Target, PRTRC system protein C from Cyanobacteriota: MTSKKKVLISFEGQQHPVDEEIANDDNELRKLLTTYYPDCANADIIRKPGELITVAKRNGSKGVK

Starting minibinder: SERMAIRREMRAILLEFRRIVRRLKRRGAPNRDSYRAAREFPRNMRRLIRRIRGGEYGGFSNEELMSIFLEAAEDLEPLVWFPAEVALRRVLNQ

Predicted complex (target, then binder):
């Protein structure tokens, strides 16, 4: 078995490696996160050029965006 | 070596969590079971890190501990290793 390619996402203010194919698919990323973090069901997935993919939970993140 | 012993302990925690994840997949992943699994795994990892920092093993940096974790998790599914990595990050930053 070989390691899958991983990319970093920003989640809860920290960088986390995630399989590239999941990170690049909003539905799969949301499904992965929501499985363990129900608050992520309505989280914002922010994709800006030159920046890490950022998952921002709605409660407590109002002033960070 | 101490590095290998830590890897073994992390692997054991990961494999137990994988058993839970596989049970959830068979059942269609009810949210209550997912939530309980996510809470129990951080607890086990937190205990291990406290033991390491308390001197059971020689001094390991946060980066070394993360590296050992990634080796222990190399062949596991994203549903298993991602929440484990999140939990480890949280514990290391405490």
């Amino acid at each position: 078995m070989t390691s899958k390619k991983k990319v970093l996402i920003s989640f809860e203010g920290q960088q986390h490696p995630v399989d590239e194919e999941i990170a690049n698919d909003d539905n799969e990323l949301r499904k992965l996160l929501t499985t363990y973090y129900p608050d992520c069901a309505n989280a914002d997935i922010i994709r800006k050029p030159g920046e890490l993919i950022t998952v921002a939970k709605r409660n407590g993140s109002k002033g960070v965006k | 070596s101490e590095r290998m012993a830590i890897r073994r302990e992390m692997r054991a925690i990961l494999l137990e969590f994988r058993r839970i994840v596989r049970r959830l997949k068979r059942r269609g992943a009810p949210n209550r079971d997912s939530y309980r699994a996510a809470r129990e795994f951080p607890r086990n990892m937190r205990r291990l890190i406290r033991r390491i920092r308390g001197g059971e093993y020689g001094g390991f940096s946060n980066e070394e501990l993360m590296s050992i974790f990634l080796e222990a998790a190399e062949d596991l599914e994203p549903l298993v290793w991602f929440p484990a990595e999140v939990a480890l990050r949280r514990v290391l930053n405490q």

All structures and binding outcomes described here were predicted by computation, and none has been measured.

## Step 1: P78K + E85Y

The P78K + E85Y variant was compared with the starting baseline, and its predicted binding was worse. Neither design could be placed reliably on the target, so contacts could not explain the effect of these two helix 4 changes. Both were dropped.

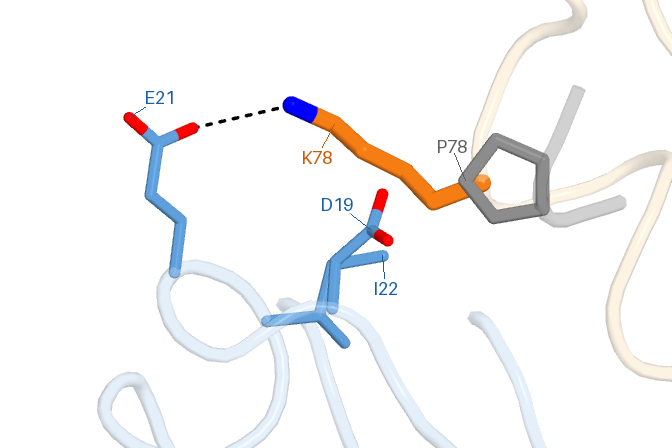
P78K, with the old side chain in gray, the new one in orange and target residues D19, E21 and I22 in blue. Dashes in these pictures mark polar contacts in a single prediction; the text goes by what most predictions agree on, which may be fewer bonds.

## Step 2: E85H

E85H appeared beneficial to predicted binding. The binder now took up a defined position, with H85 on helix 4 hydrogen-bonding to target H16 and resting against both H16 and P17. Histidine probably suited this spot by combining a flat ring with hydrogen-bonding nitrogens. This variant became the baseline.

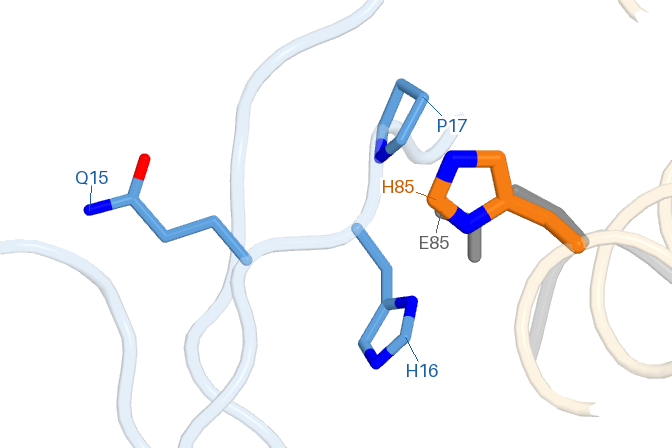
E85H beside target Q15, H16 and P17.

## Step 3: V21L

The binder with V21L was predicted to underperform the baseline. On helix 1, valine had grazed target Y36, whereas leucine made no consistent contact. Binder R89 gained target H16, but binder S34 and L79 lost target T35 and L32, respectively, suggesting that the larger residue shifted the fit. V21 stayed.

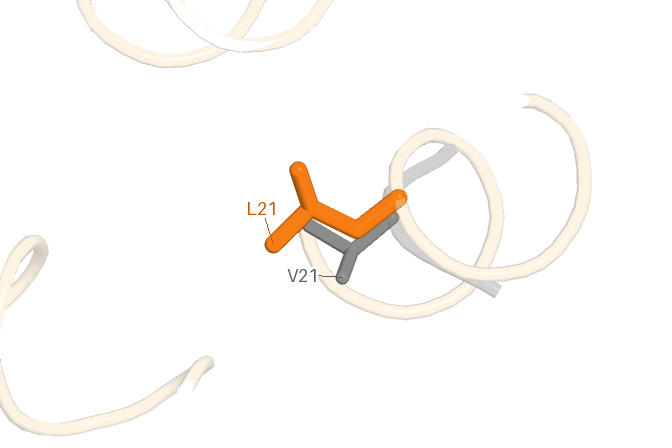
V21L, with the old binder overlaid on the new pose and no target residue near enough to show.

## Step 4: H85V

Swapping in H85V gave a much weaker binder in the prediction, with no reliable placement. Valine could supply neither the side-chain hydrogen bond to target H16 nor a ring to lie against H16 and P17, which probably explained the loss. H85 was kept.

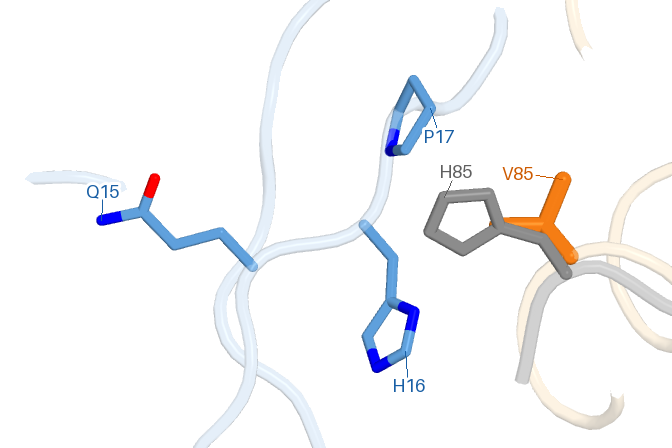
H85V near target Q15, H16 and P17.

## Step 5: W81Q + P83F

Against the baseline, the computed binding of W81Q + P83F was far worse. On helix 4, W81 had touched target K6 and P17, and P83 had met target Y36. The variant had no dependable pose and was discarded, though neither change could be blamed individually.

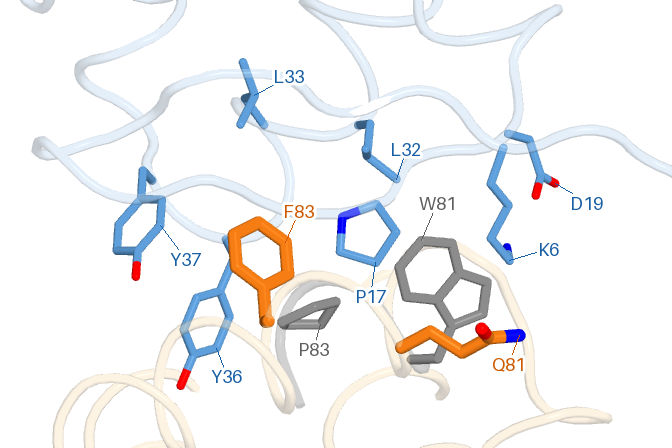
W81Q + P83F among target residues including K6, P17, Y36 and Y37.

## Step 6: F17Y

F17Y appeared highly detrimental to modelled binding and was rejected. F17 on helix 1 had leaned on target Y36, but with tyrosine the binder's position became uncertain. The added hydroxyl may have lacked room or a hydrogen-bond partner.

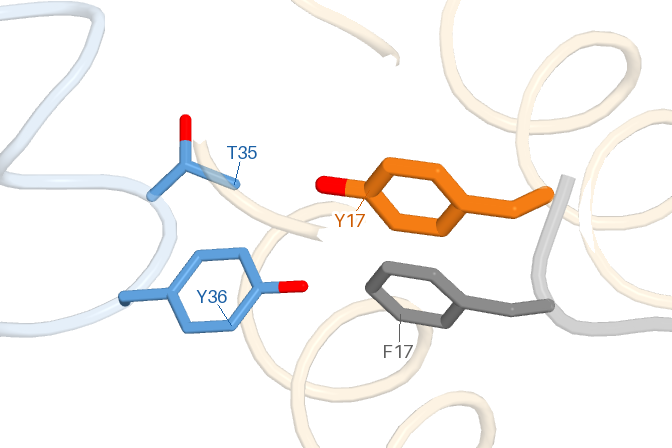
F17Y beside target T35 and Y36.

## Step 7: L79F

The binder with L79F roughly matched the baseline in predicted binding. Leucine on helix 4 had contacted target L32 and T35. Phenylalanine added target K31 and Y36 and preserved the backbone hydrogen bond to Y36. The broader contact brought no clear benefit, so L79 remained.

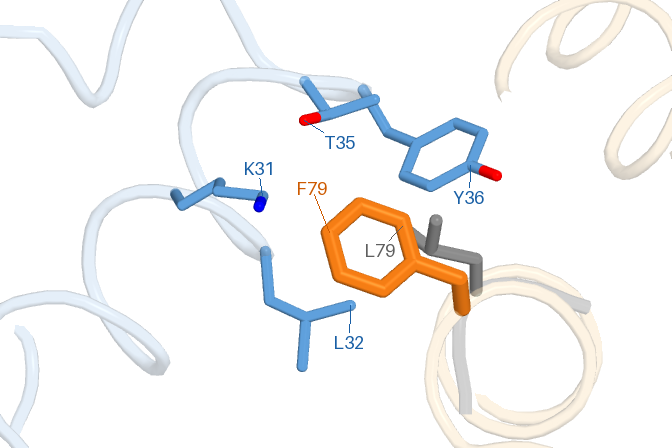
L79F with target K31, L32, T35 and Y36.

## Step 8: F82M

With F82M, the binder ended up far weaker in the prediction and had no settled pose. F82 on helix 4 had sat in a largely hydrophobic pocket formed by target I9, F11, H16, V18, L32, L33 and Y37. Slim, flexible methionine probably filled it less well. F82 stayed.

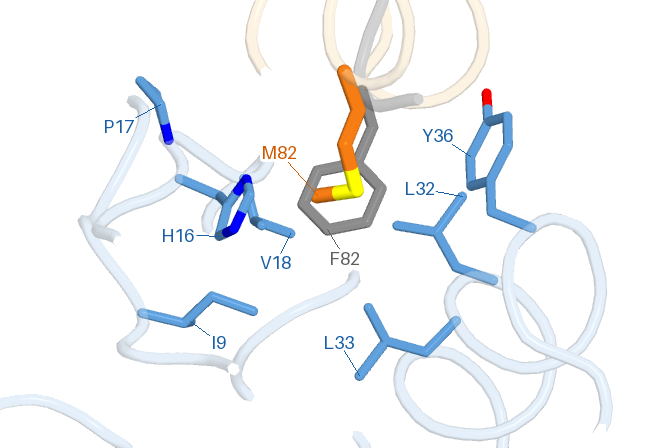
F82M among target residues including I9, H16, V18, L32 and L33.

## Step 9: V86Y

V86Y was weighed against the baseline, and its predicted binding was judged far worse. V86 on helix 4 had nestled against target F11, H16 and Y37. Tyrosine was probably too large for that space, and the variant, which could not be placed reliably, was dropped.

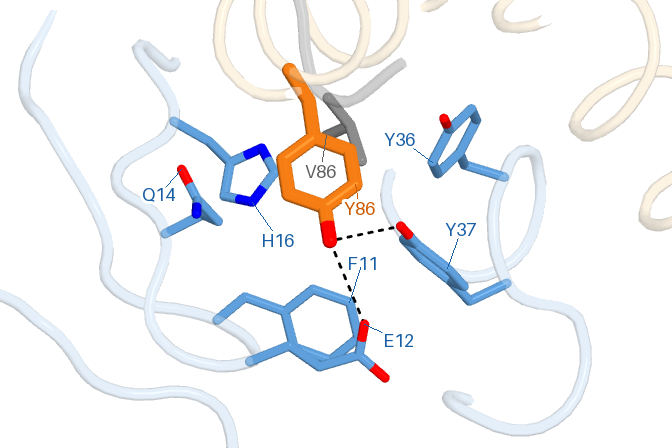
V86Y near target residues including F11, H16 and Y37.

## Step 10: W81F

W81F appeared strongly beneficial to computed binding and joined E85H in the baseline. Phenylalanine touched target K6 and P17, just as tryptophan had. Elsewhere, binder R89 gained target H16 and binder S34 lost its packing against target T35. The smaller ring may have seated helix 4 better, but these contacts did not explain so large a gain.

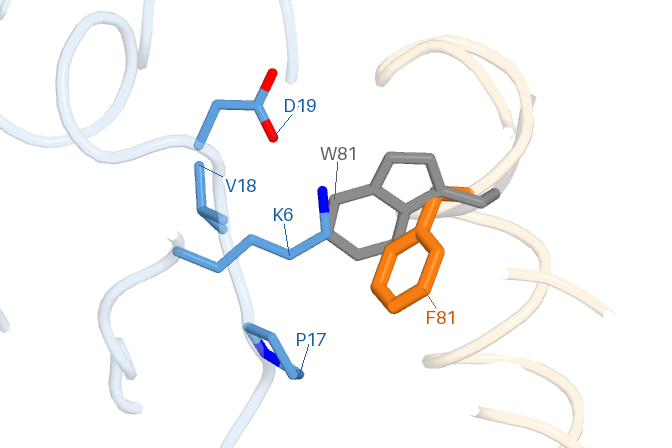
W81F beside target K6, P17, V18 and D19.

## Step 11: P78V

The binder with P78V was predicted to perform about as well as the baseline. Valine kept proline's contact with target I22 and added L32, while binder F81 lost target K6. These shifts may have offset each other, and P78 was retained.

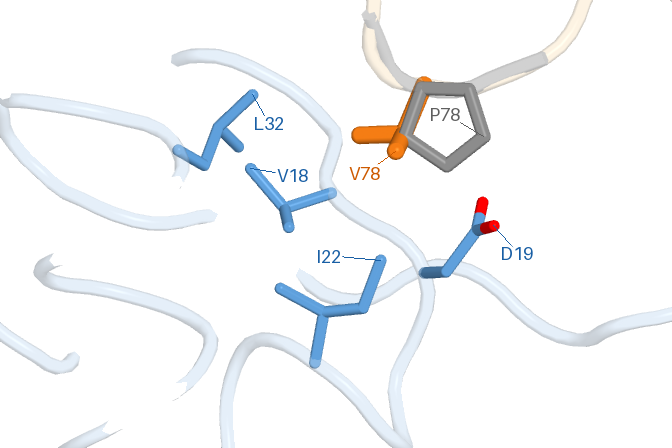
P78V with target V18, D19, I22 and L32.

## Step 12: F82I

Introducing F82I left a far weaker binder in the model, without a trustworthy pose. Like methionine, isoleucine was hydrophobic but lacked a ring, suggesting that the pocket around target F11, L33 and Y37 needed a broad, flat shape as well. F82 again stayed.

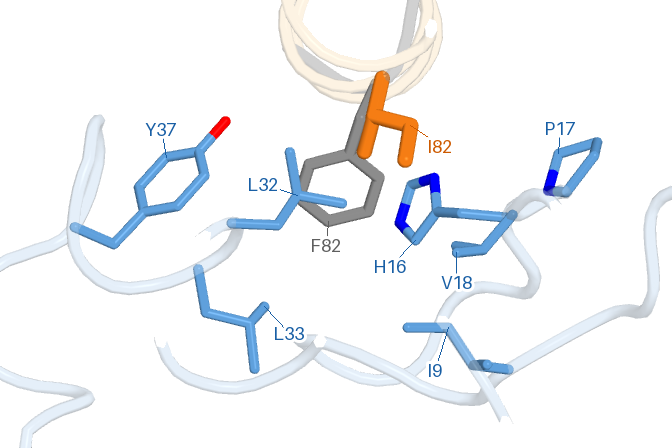
F82I overlaid on the earlier design's pose, near target residues including I9, V18, L33 and Y37.

## Step 13: N31K

Set against the baseline, N31K was judged about equivalent in predicted binding. Asparagine on helix 2 had rested against target T35, while lysine only brushed T34 and T35. That contact seemed to matter little, and the change was not adopted.

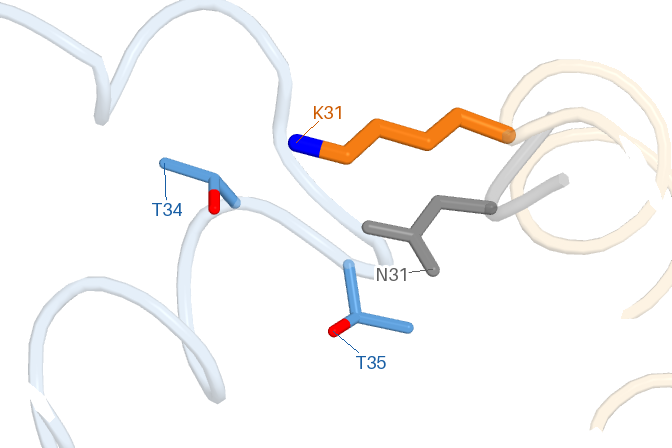
N31K beside target T34 and T35.

## Step 14: P83G

P83G appeared very harmful to predicted binding. Proline had pressed against target Y36, which glycine hardly reached. Binder L79 and F82 picked up contact with Y36, but F82 lost target I9 and binder V86 lost target F11. Removing the rigid ring probably loosened helix 4 at the pocket, and P83 was kept.

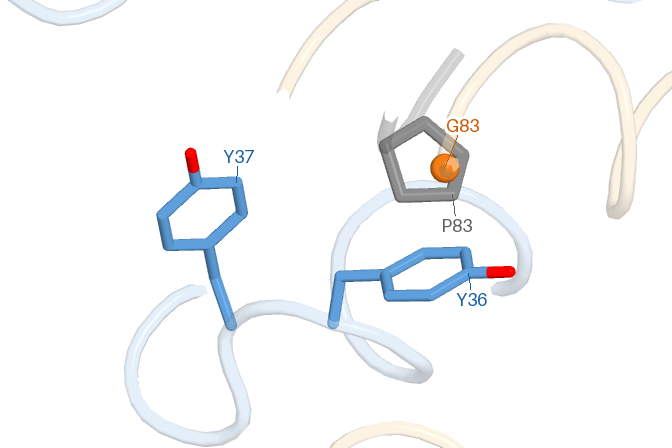
P83G near target Y36 and Y37.

## Step 15: S34Y + Y35R

The binder with S34Y + Y35R was predicted to outbind the baseline. On helix 2, Y34 lay against target T35 and Y36, which serine had only skimmed, while R35 maintained the old contacts with target Y36 and P38. Binder L79 gained packing against Y36, and binder F81 lost target K6. Fuller coverage of Y36 may have helped, but neither change was tested alone. Both were carried forward.

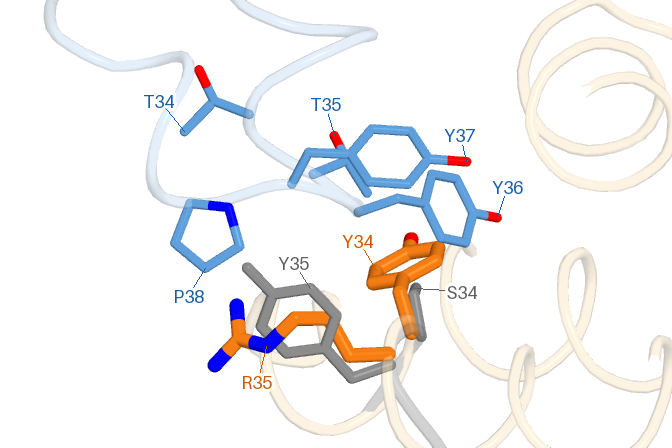
S34Y + Y35R with target T34, T35, Y36, Y37 and P38.

## Step 16: F82W

Swapping in F82W weakened predicted binding. Tryptophan reached the same pocket residues as phenylalanine, and binder F81 regained target K6, so lost contacts were not the explanation. The larger ring may have fitted less comfortably, although it was tolerated better than methionine or isoleucine had been. F82 remained.

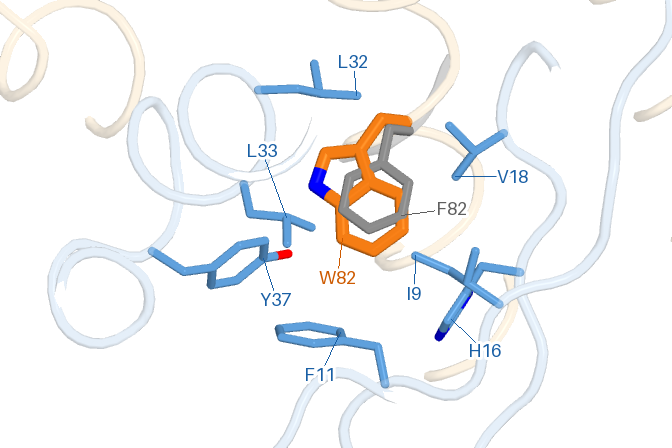
F82W among target I9, F11, H16, V18, L32, L33 and Y37.

## Step 17: L79D + V86I

Compared with the baseline, L79D + V86I was judged worse in computed binding. D79 kept the backbone hydrogen bond to target Y36 but lost leucine's packing against T35 and Y36, while I86 touched the same residues as valine. Binder F82 lost target F11, although binder R35 gained hydrogen bonds to the backbone of target T34 and T35, and binder F81 regained target K6. Either the charged aspartate or the bulkier isoleucine could have been responsible, and both were dropped.

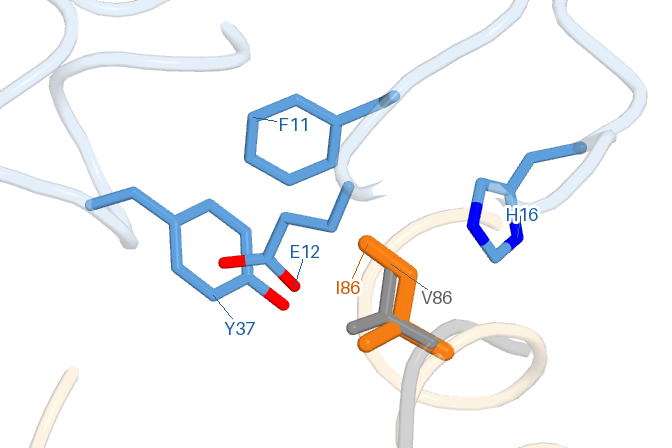
V86I beside target F11, E12, H16 and Y37.

## Step 18: F17M

F17M appeared inconsequential for predicted binding and was not kept. Methionine only grazed target Y36, where phenylalanine had packed. Meanwhile, binder F81 regained target K6 and binder P78 lost target D19. A ring therefore seemed dispensable here, supporting the idea that the hydroxyl had been the problem in F17Y.

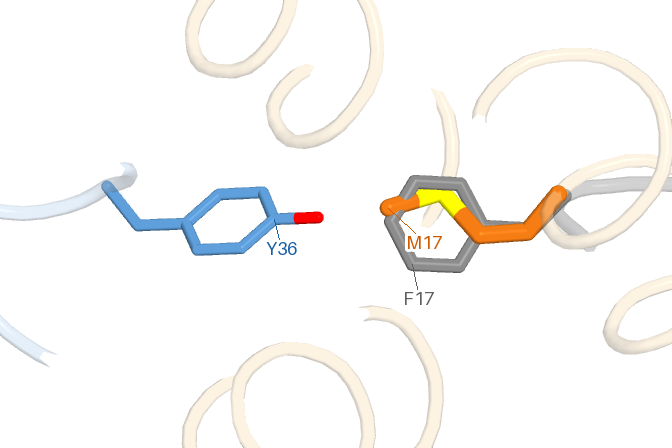
F17M beside target Y36.

## The resulting design

The best design combined E85H + W81F + S34Y + Y35R. It had a confidently modelled interface and was predicted to bind far better than the start.

Its sequence: SERMAIRREMRAILLEFRRIVRRLKRRGAPNRDYRRAAREFPRNMRRLIRRIRGGEYGGFSNEELMSIFLEAAEDLEPLVFFPAHVALRRVLNQ

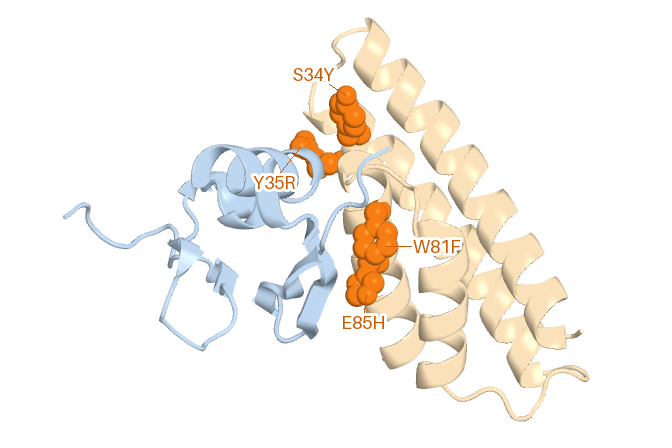
The final complex, with the target in pale blue, the binder in pale orange and the side chains changed from the start as orange spheres.

## What this target wanted from a binder

The predictions favored an interface centered on binder helix 4. Phenylalanine was the best residue tried at 82, in the target's hydrophobic pocket, with a compact valine at 86 alongside. Histidine at 85 supplied a hydrogen bond to target H16, and phenylalanine at 81 was much preferred to tryptophan against target P17. Binder R89 also touched target H16, and binder R90 formed a salt bridge with target E12, though neither was varied.

The predictions also favored surrounding target Y36, using proline at binder position 83, leucine or phenylalanine at 79, and the Y34 and R35 pair on helix 2. The binder tolerated methionine at 17, lysine at 31 and valine at 78 without clear gain.

The changes to avoid, according to the models, were non-aromatic or oversized residues at 82, tyrosine at 17 or 86, glycine at 83, valine at 85 and leucine at 21. Touching more of the target did not by itself improve predicted binding, which seemed to depend more on how well each side chain's shape and chemistry matched its site.